# Designing a minibinder against a phage tail spike protein

The target was the Peptidase S74 domain of a probable tail spike protein from Klebsiella phage 0507-KN2-1.

Target sequence: SDVHYKMDIVELNDAEIECAKACAKLYRRYKLKTAVAIKGEDGARYHVGTIAQLVMQAFTDAGLDWTKYGIITYESWEASDAVVETVGAVYDEEGNELVPETIMVVTPAKEAGEIYMVRYDEFNSFVMAGQEARLQALEEK

Starting minibinder, 81 residues: ERLLIRIAEGMSQVNQAALMRRLLRYFPDDRELRRWYRRILDAAESDDREAIRAFTRRFVPFIRAFIRLVRRRARRRARRQ

A model of the two together, with the target as the first chain:
Amino acid sequence: SDVHYKMDIVELNDAEIECAKACAKLYRRYKLKTAVAIKGEDGARYHVGTIAQLVMQAFTDAGLDWTKYGIITYESWEASDAVVETVGAVYDEEGNELVPETIMVVTPAKEAGEIYMVRYDEFNSFVMAGQEARLQALEEK
Amino acid sequence: ERLLIRIAEGMSQVNQAALMRRLLRYFPDDRELRRWYRRILDAAESDDREAIRAFTRRFVPFIRAFIRLVRRRARRRARRQ
């Protein structure tokens, strides 16, 4: 992207390259819990990606502060109460249902929570830089 | 009729699916409901939170309009009888 919108443009340093090499080992196969809850265990699909907490540990192990990088993002939220409403069915004289029973507007109770996420475009670019360094080292042999 | 439908922008994916399964029991052949249900199942395979929020923002107006239309039609039929 455009150089006019960027500052402090430098090559990755040695610690960043070593961290990137470690991150290459952190790809995993997994299922999403929401997909399992909705589609069942057999219906939920496998995904290949990484785990934010493993990436955070790799940065820490390399002596880097992961909070300084856009590779990991974070959100949090406060608890909220559930909202539930029910409505009875409406029938005609012949017993045919005209309006469905129990159309509920459900806003589930939310516990306070937080989530760490990975920006995959940045993570994958980082990993690729580490792999380029590996390839260069091999080519120099 | 005391149905008050308040569908918040943050309606969870689990609750979206549950609502659609309930509506499809009453309207099993409705093409738009089935189309949206498929979209919900596809969205459940995403971990892109912004994409999920954008999907929910489109789903909420649809489902509110659908429910209002169904109730309006049922009220007209009840009055004719």
């Amino acid at each position: 992207s455009d150089v006019h919108y960027k500052m402090d443009i430098v090559e990755l340093n040695d610690a960043e390259i070593e961290c990137a090499k470690a991150c290459a080992k952190l790809y995993r196969r997994y299922k999403l819990k929401t997909a399992v809850a909705i589609k069942g265990e057999d219906g939920a699909r496998y995904h290949v990606g990484t785990i934010a907490q493993l990436v955070m540990q790799a940065f820490t192990d390399a002596g880097l502060d992961w909070t300084k990088y856009g590779i990991i993002t974070y959100e949090s939220w406060e608890a909220s109460d559930a909202v539930v409403e029910t409505v009875g069915a409406v029938y005609d004289e012949e017993g045919n249902e005209l309006v469905p029973e129990t159309i509920m507007v459900v806003t589930p109770a939310k516990e306070a929570g937080e989530i760490y996420m990975v920006r995959y475009d940045e993570f994958n670019s980082f990993v690729m830089a580490g792999q380029e360094a590996r390839l260069q080292a091999l080519e120099e042999k | 009729e005391r149905l008050l439908i308040r569908i918040a922008e943050g309606m969870s994916q689990v609750n979206q699916a549950a609502l659609m399964r309930r509506l499809l029991r009453y309207f099993p052949d409705d093409r738009e409901l089935r189309r949206w249900y498929r979209r919900i199942l596809d969205a459940a395979e995403s971990d892109d939170r912004e994409a999920i929020r954008a999907f929910t923002r489109r789903f909420v107006p649809f489902i509110r309009a659908f429910i209002r239309l169904v109730r309006r039609r049922a009220r007209r039929r009840a009055r004719r009888q």

Every structure and binding effect described here was computed rather than measured.

1. The first trial changed the binder's glutamate 45 to isoleucine and alanine 74 to phenylalanine. Glu45 had formed a salt bridge with target Lys39 and hydrogen bonds to His47 and the Arg45 backbone, while Ala74 rested on target Leu98 and Val99. Given these substitutions, the variant was expected to fall far short of the starting design in binding. It had no reliable pose, possibly through lost polar bonds or crowding at 74. The starting design remained the current lead.

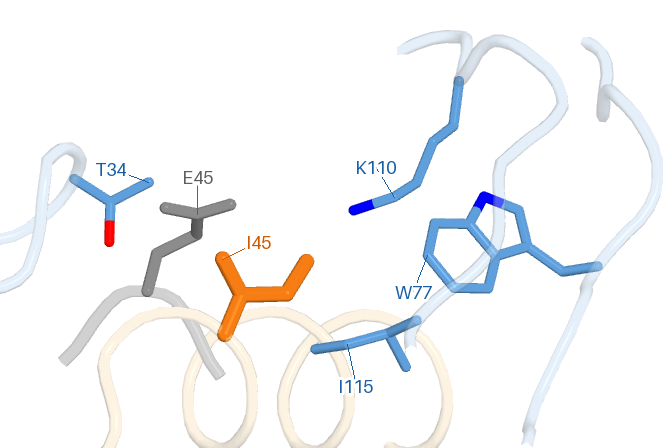
Glutamate 45 to isoleucine, with the old binder overlaid on the new pose: old side chain gray, new one orange, and target Thr34, Trp77, Lys110 and Ile115 blue. Only one of the repeated predictions is pictured each time, with dashes for its possible hydrogen bonds; the text counts only contacts that most of the models share.

2. Isoleucine 7 to alanine shortened a residue on the binder's strand that had only grazed target Val105. The prediction was a probably neutral change. The binder shifted, and Ala7 packed against target Val106 and made a backbone hydrogen bond with it, while binder Ala74 left target Leu98. Gains and losses may have cancelled, and the substitution was not kept.

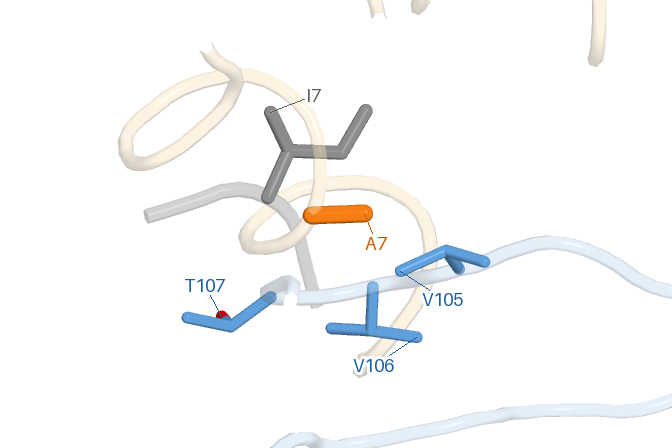
Isoleucine 7 to alanine, beside target Val105, Val106 and Thr107.

3. This trial combined isoleucine 5 to phenylalanine, glycine 10 to tyrosine and glutamate 45 to histidine. Ile5 had brushed target Val105, Gly10 had no lasting contact, and Glu45 held target Lys39, Arg45 and His47. The predicted effect on binding was severely detrimental, and the variant was dropped. No dependable pose emerged. Histidine lacks the negative charge that paired with Lys39, a plausible cause, though either of the other substitutions could have contributed.

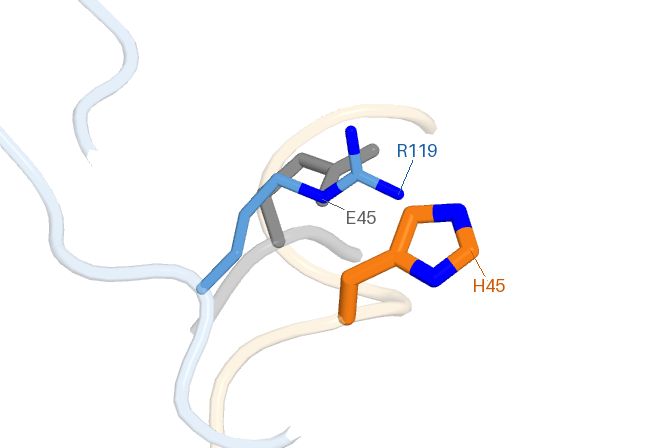
Glutamate 45 to histidine in overlay, with target Arg119.

4. Next came arginine 6 to serine, tyrosine 26 to arginine and leucine 41 to glutamate. Arg6 had lightly touched target Val105, Tyr26 had no regular partner, and Leu41, on the second helix, skimmed target Ile38 and Lys39. With these changes, the variant was expected to bind better than the current lead, and all were carried forward. Glu41 now lay against Lys39, Arg26 just reached target Leu98 and Pro100, and Ser6 still grazed Val105. An acid probably suits a neighboring lysine better than leucine does, but its contribution was not isolated.

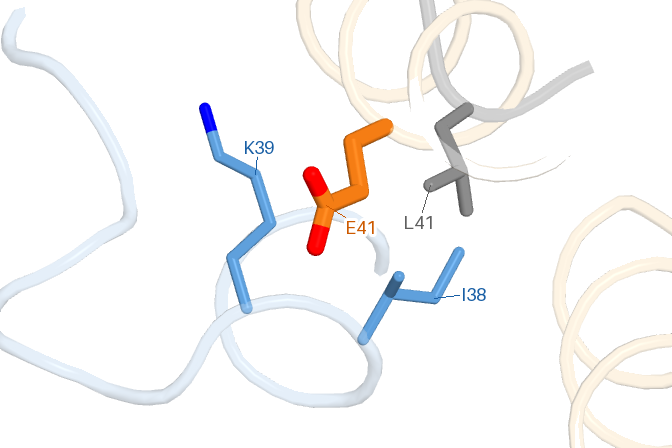
Leucine 41 to glutamate, beside target Ile38 and Lys39.

5. The substitutions here were glutamate 1 to isoleucine, arginine 2 to tryptophan and arginine 21 to leucine. Arg2 had made a salt bridge with target Glu101 and leaned on Ile103, while Glu1 and Arg21 brushed target Pro100 and Ile38, respectively. Binding was modelled as probably unchanged, and none was retained. Ile1 met Ile103, and Trp2 lay on target Val99 and Pro100, bonding backbone to backbone with Glu101 and Ile103. Leu21 had no stable contact. The new interactions may only have repaid the lost salt bridge.

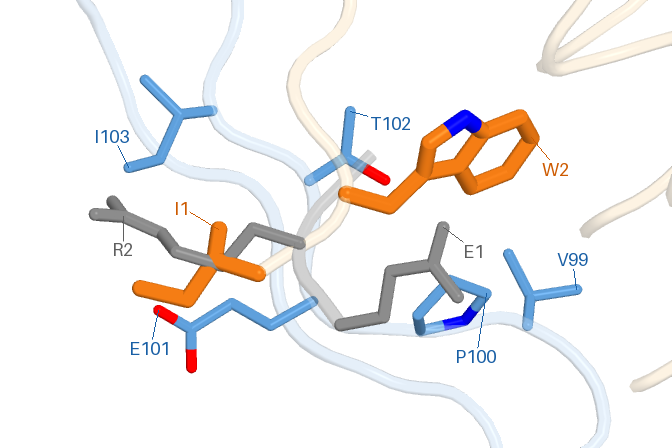
Arginine 2 to tryptophan and glutamate 1 to isoleucine, along target Val99 through Ile103.

6. Glycine 10 to proline and methionine 11 to glutamate altered the loop after the binder's strand. Gly10 had no persistent contact, and Met11 just reached target Pro108. The computed effect on binding was favorable, so both joined the current lead. Pro10 also lacked a partner and Glu11 only grazed target Trp77, so the contacts do not explain the gain. Proline may have stiffened the loop, reducing the cost of ordering it against the target.

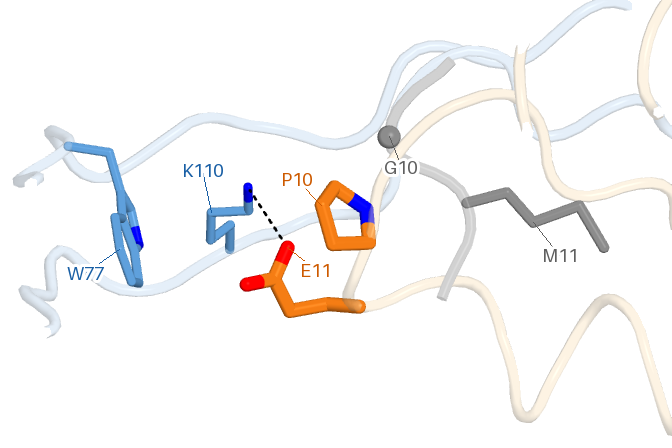
Methionine 11 to glutamate and glycine 10 to proline in overlay, with target Trp77 and Lys110.

7. Leucine 4 to arginine replaced a strand residue that had rested on target Ile103. Given this substitution, the variant was expected to equal the current lead in binding, and it was set aside. Arg4 kept that packing and added a salt bridge to target Glu101, but binder Leu3 and Ile5 lost their backbone hydrogen bonds to Ile103. Poorer strand pairing may have offset the new charge pair.

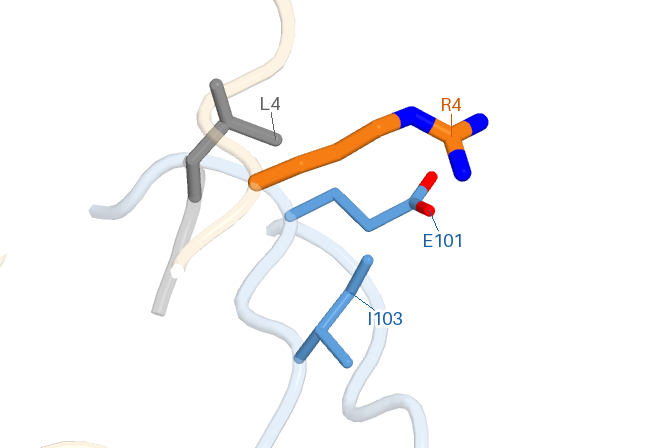
Leucine 4 to arginine in overlay, with target Glu101 and Ile103.

8. Isoleucine 7 to tryptophan was paired with glutamate 11 to phenylalanine. By now Ile7 had a backbone hydrogen bond to target Val105 and packed against Val106, while Glu11 skimmed target Trp77. This was predicted to be a roughly neutral change and was not adopted. Trp7 spread over target Val105, Val106 and Pro108, and Phe11 brushed target Thr34, which binder Gln13 released. The result suggests that an acid at 11 was not essential.

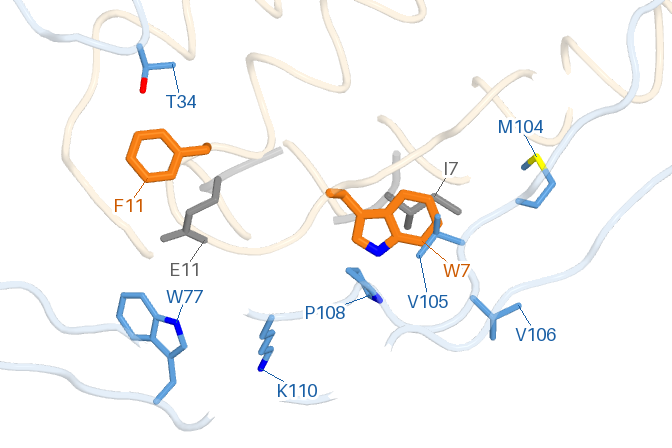
Isoleucine 7 to tryptophan and glutamate 11 to phenylalanine, with target Thr34, Trp77, Val105, Val106 and Pro108.

9. This trial changed isoleucine 5 to methionine, arginine 53 to isoleucine and arginine 71 to leucine. Ile5 had paired its backbone with target Ile103 and Val105. On the third helix, Arg53 formed a salt bridge with target Glu75, and Arg71 lay across target Val87 and Val90 while hydrogen bonding to the Gly88 backbone. The modelled effect on binding was detrimental, and the current lead stood. In a shifted pose, Met5 moved to Glu75, Ile53 had no steady partner, and Leu71 kept hydrophobic contacts without the hydrogen bond. Any of these losses could have mattered.

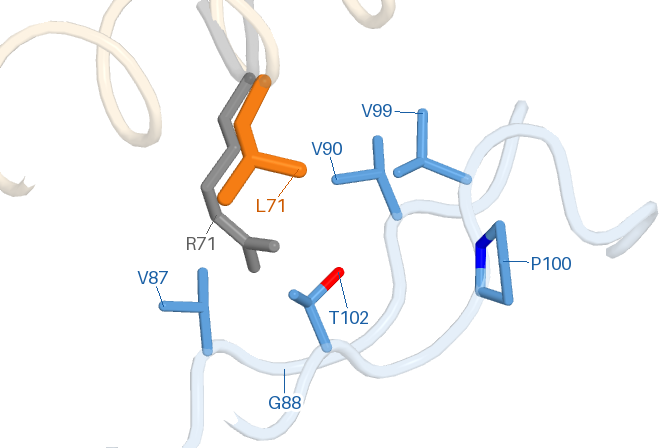
Arginine 71 to leucine, near target Val87, Gly88, Val90 and Val99.

10. Valine 14 to leucine came with arginine 49 to valine. Val14, on the first helix, had grazed target Thr34, Ala37 and Ile38. Arg49, on the third, had a salt bridge to target Glu75 and rested on Ile115 and Met117. With this pair, the variant was expected to bind less well than the current lead, and it was discarded. Leu14 settled on Ile38, while Val49 kept the hydrophobic packing but lost the salt bridge. Binder Ile7 also lost its backbone bond to target Val105, so the missing charge is only one possible cause.

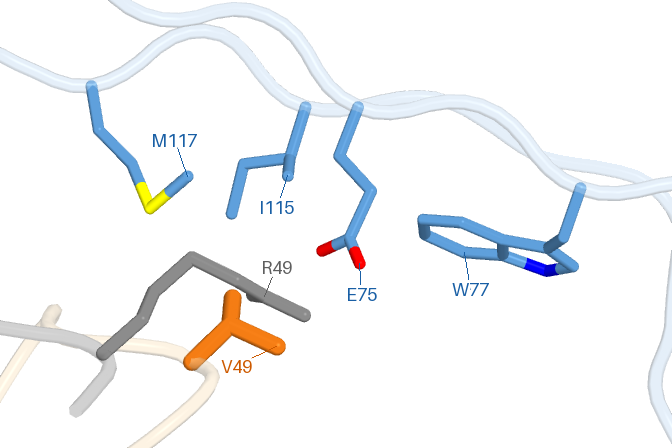
Arginine 49 to valine, with target Glu75, Trp77, Ile115 and Met117.

11. Isoleucine 7 to alanine returned alongside arginine 71 to alanine. Ile7 had engaged target Val105 and Val106, and Arg71 target Val87, Gly88 and Val90. The prediction was probably a worse binder, so neither was kept. Ala7 only brushed Val105, and Ala71 retained just Val90. The neutral result in trial 2 points toward the loss of Arg71 as the cause, although Ile7 had been less engaged in that earlier design.

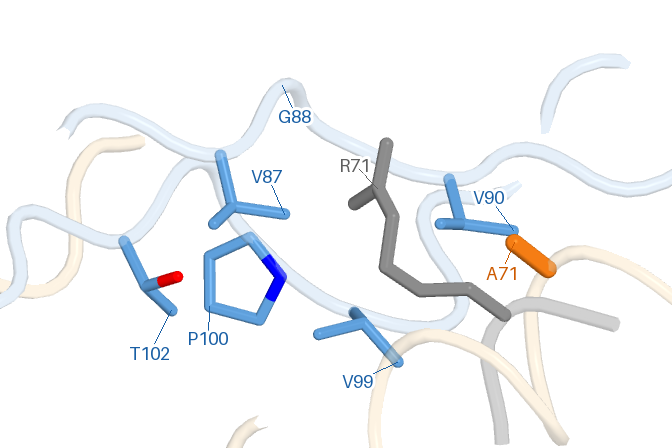
Arginine 71 to alanine, near target Val87, Gly88 and Val90.

12. Aspartate 47 to glutamate lengthened a residue in the loop between the binder's second and third helices, where it had touched target Leu32. The predicted effect on binding was favorable, and the variant became the current lead. Glu47 kept Leu32 and reached target Tyr30, packing against it and forming a hydrogen bond. Binder Ala74 also regained target Leu98. With the charge unchanged, the extra methylene probably helped by bringing the carboxylate within reach of the tyrosine.

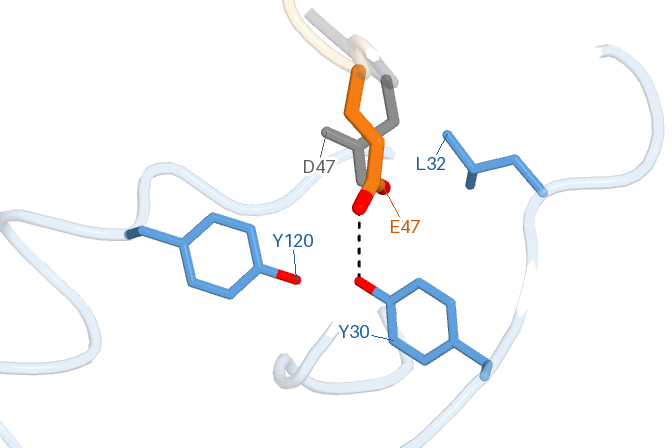
Aspartate 47 to glutamate, beside target Tyr30, Leu32 and Tyr120.

13. Glutamine 13 to leucine and asparagine 15 to proline altered the first helix. Gln13 had leaned on target Thr34, and Asn15 had no regular contact. Given both, the variant was expected to match the current lead in binding, and it was not taken forward. Leu13 still met Thr34 and Pro15 stayed unengaged, which may explain the tie. Binder Arg49 lost its salt bridge to target Glu75, suggesting that this bond was not indispensable.

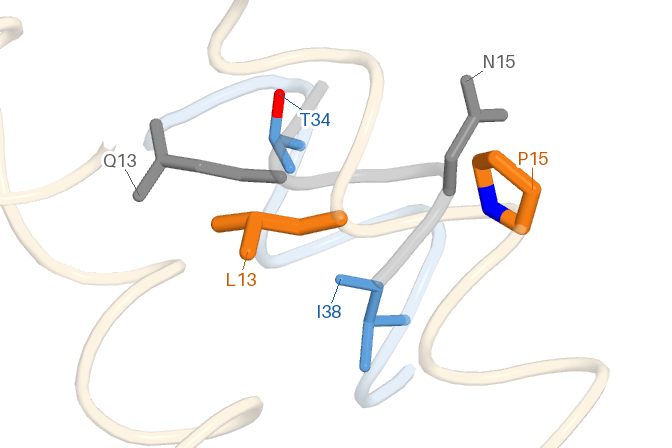
Glutamine 13 to leucine and asparagine 15 to proline, with target Thr34 and Ile38.

14. Glutamate 9 to aspartate was tried with alanine 44 to serine. Glu9, in a loop, had skimmed target Lys110, and Ala44, on the second helix, sat against target Ala35. The change was computed to be probably neutral, leaving the current lead in place. Asp9 formed a salt bridge with Lys110, and Ser44 touched target Thr34 as well as Ala35. However, binder Glu50 came close to target Glu75, and repulsion may have cancelled the gains.

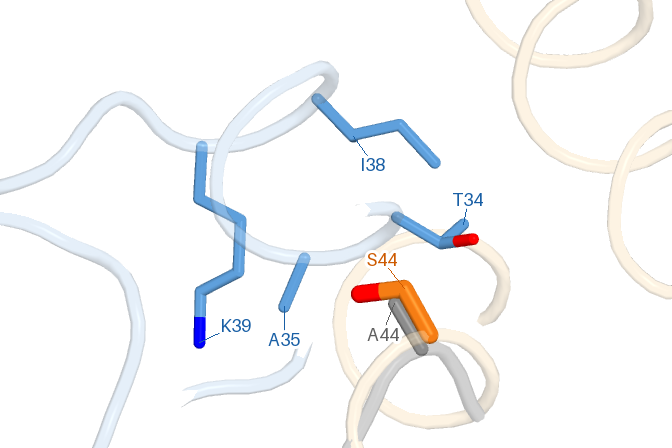
Alanine 44 to serine, beside target Thr34, Ala35, Ile38 and Lys39.

15. This trial made glutamate 45 to asparagine and arginine 71 to asparagine substitutions. Glu45 had bonded to target Lys39, Arg45 and His47, while Arg71 covered target Val87, Gly88 and Val90. The predicted effect on binding was strongly detrimental, and both were rejected. The pose moved, leaving Asn45 with only glancing contacts, although Asn71 hydrogen bonded to the backbone of target Ala89 and Tyr91. Binder Glu47 also lost its bond to target Tyr30. Removing the acid at 45 plausibly loosened that whole region, though the change at 71 may share responsibility.

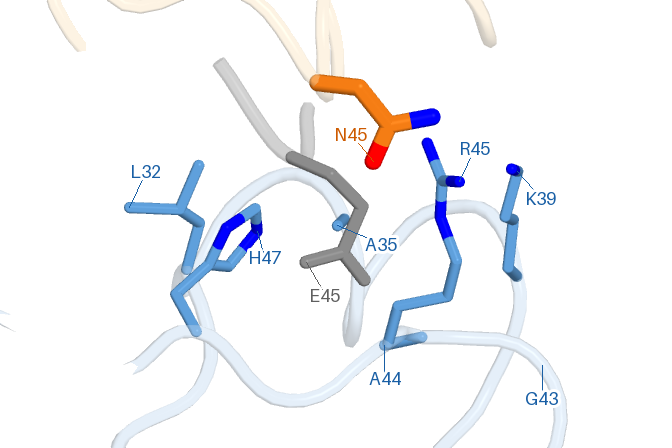
Glutamate 45 to asparagine, with target Leu32, Ala35, Lys39, Arg45 and His47.

16. Alanine 17 to isoleucine, glutamate 47 to valine and alanine 74 to tyrosine came together. Ala17 had rested on target Ile38, Glu47 on target Tyr30 and Leu32, and Ala74 on target Leu98. With these substitutions, binding was expected to fall far below that of the current lead, which was retained. The variant could not be placed with confidence. Valine's side chain cannot hydrogen bond to Tyr30, and the larger residues may not have fitted where the alanines sat.

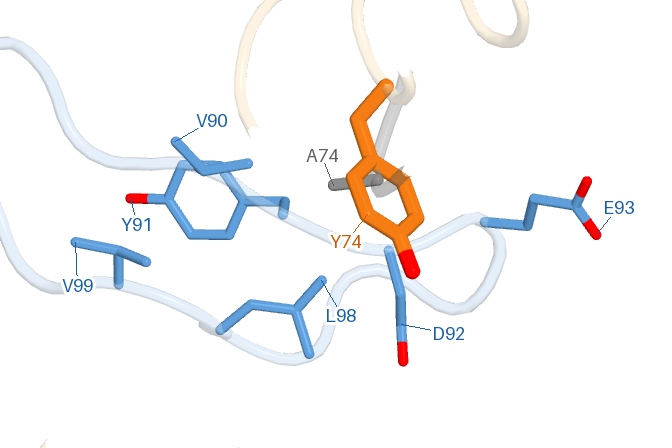
Alanine 74 to tyrosine, near target Val90, Tyr91, Asp92, Leu98 and Val99.

17. Valine 14 to asparagine was combined with glutamate 47 to phenylalanine and arginine 53 to tyrosine. Val14 had brushed the target helix around Ala37, Glu47 bonded to target Tyr30, and Arg53 paired with target Glu75. The prediction was probably a much worse binder, and it was dropped. With no trustworthy pose, new contacts could not be assigned. Replacing charged, bonding side chains with bulky rings is a likely explanation.

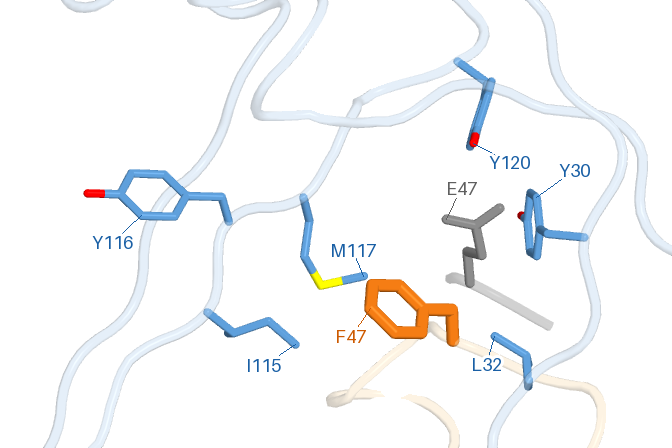
Glutamate 47 to phenylalanine, with target Tyr30, Leu32, Ile115, Met117 and Tyr120.

The best design overall came from trial 12. It carried arginine 6 to serine, glycine 10 to proline, methionine 11 to glutamate, tyrosine 26 to arginine, leucine 41 to glutamate and aspartate 47 to glutamate. It was predicted to bind far better than the starting design, with moderate confidence in the modelled interface.

Final sequence: ERLLISIAEPESQVNQAALMRRLLRRFPDDRELRRWYRRIEDAAESEDREAIRAFTRRFVPFIRAFIRLVRRRARRRARRQ

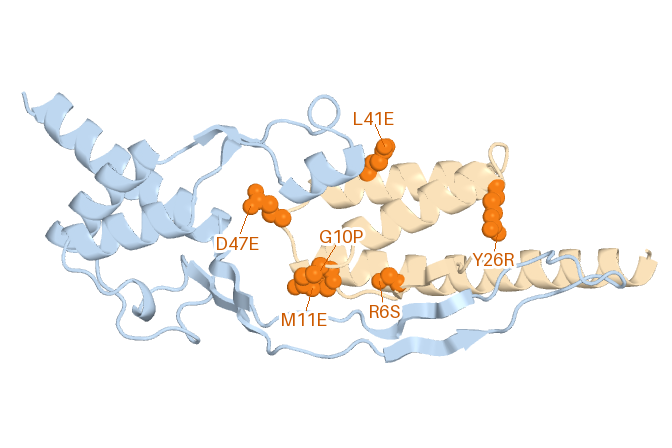
The final complex, with the target pale blue, the binder pale orange and side chains that differ from the start as orange spheres.

The predictions favored acidic side chains on and just after the binder's second helix: Glu45 facing target Lys39, Arg45 and His47, Glu41 beside Lys39, and Glu47 reaching target Tyr30 and Leu32. Only the benefit of Glu47 was isolated, but every variant lacking Glu45 fared far worse. On the third helix, they favored arginines at 49 and 53 near target Glu75, and at 71, where a long side chain could both cover target Val87 and Val90 and bond to the backbone. Small residues at binder positions 17, 44 and 74 suited close packing against target Ile38, Ala35 and Leu98, and the loop did better with Pro10 and Glu11 introduced together.

The predictions argued against hydrophobic replacements at binder positions 45 and 47, removing those arginines, and placing aromatic rings at 74, although all of that evidence came from combined substitutions. Binder positions 1, 2, 4, 7 and 13 tolerated change, but new contacts there brought no predicted gain in binding.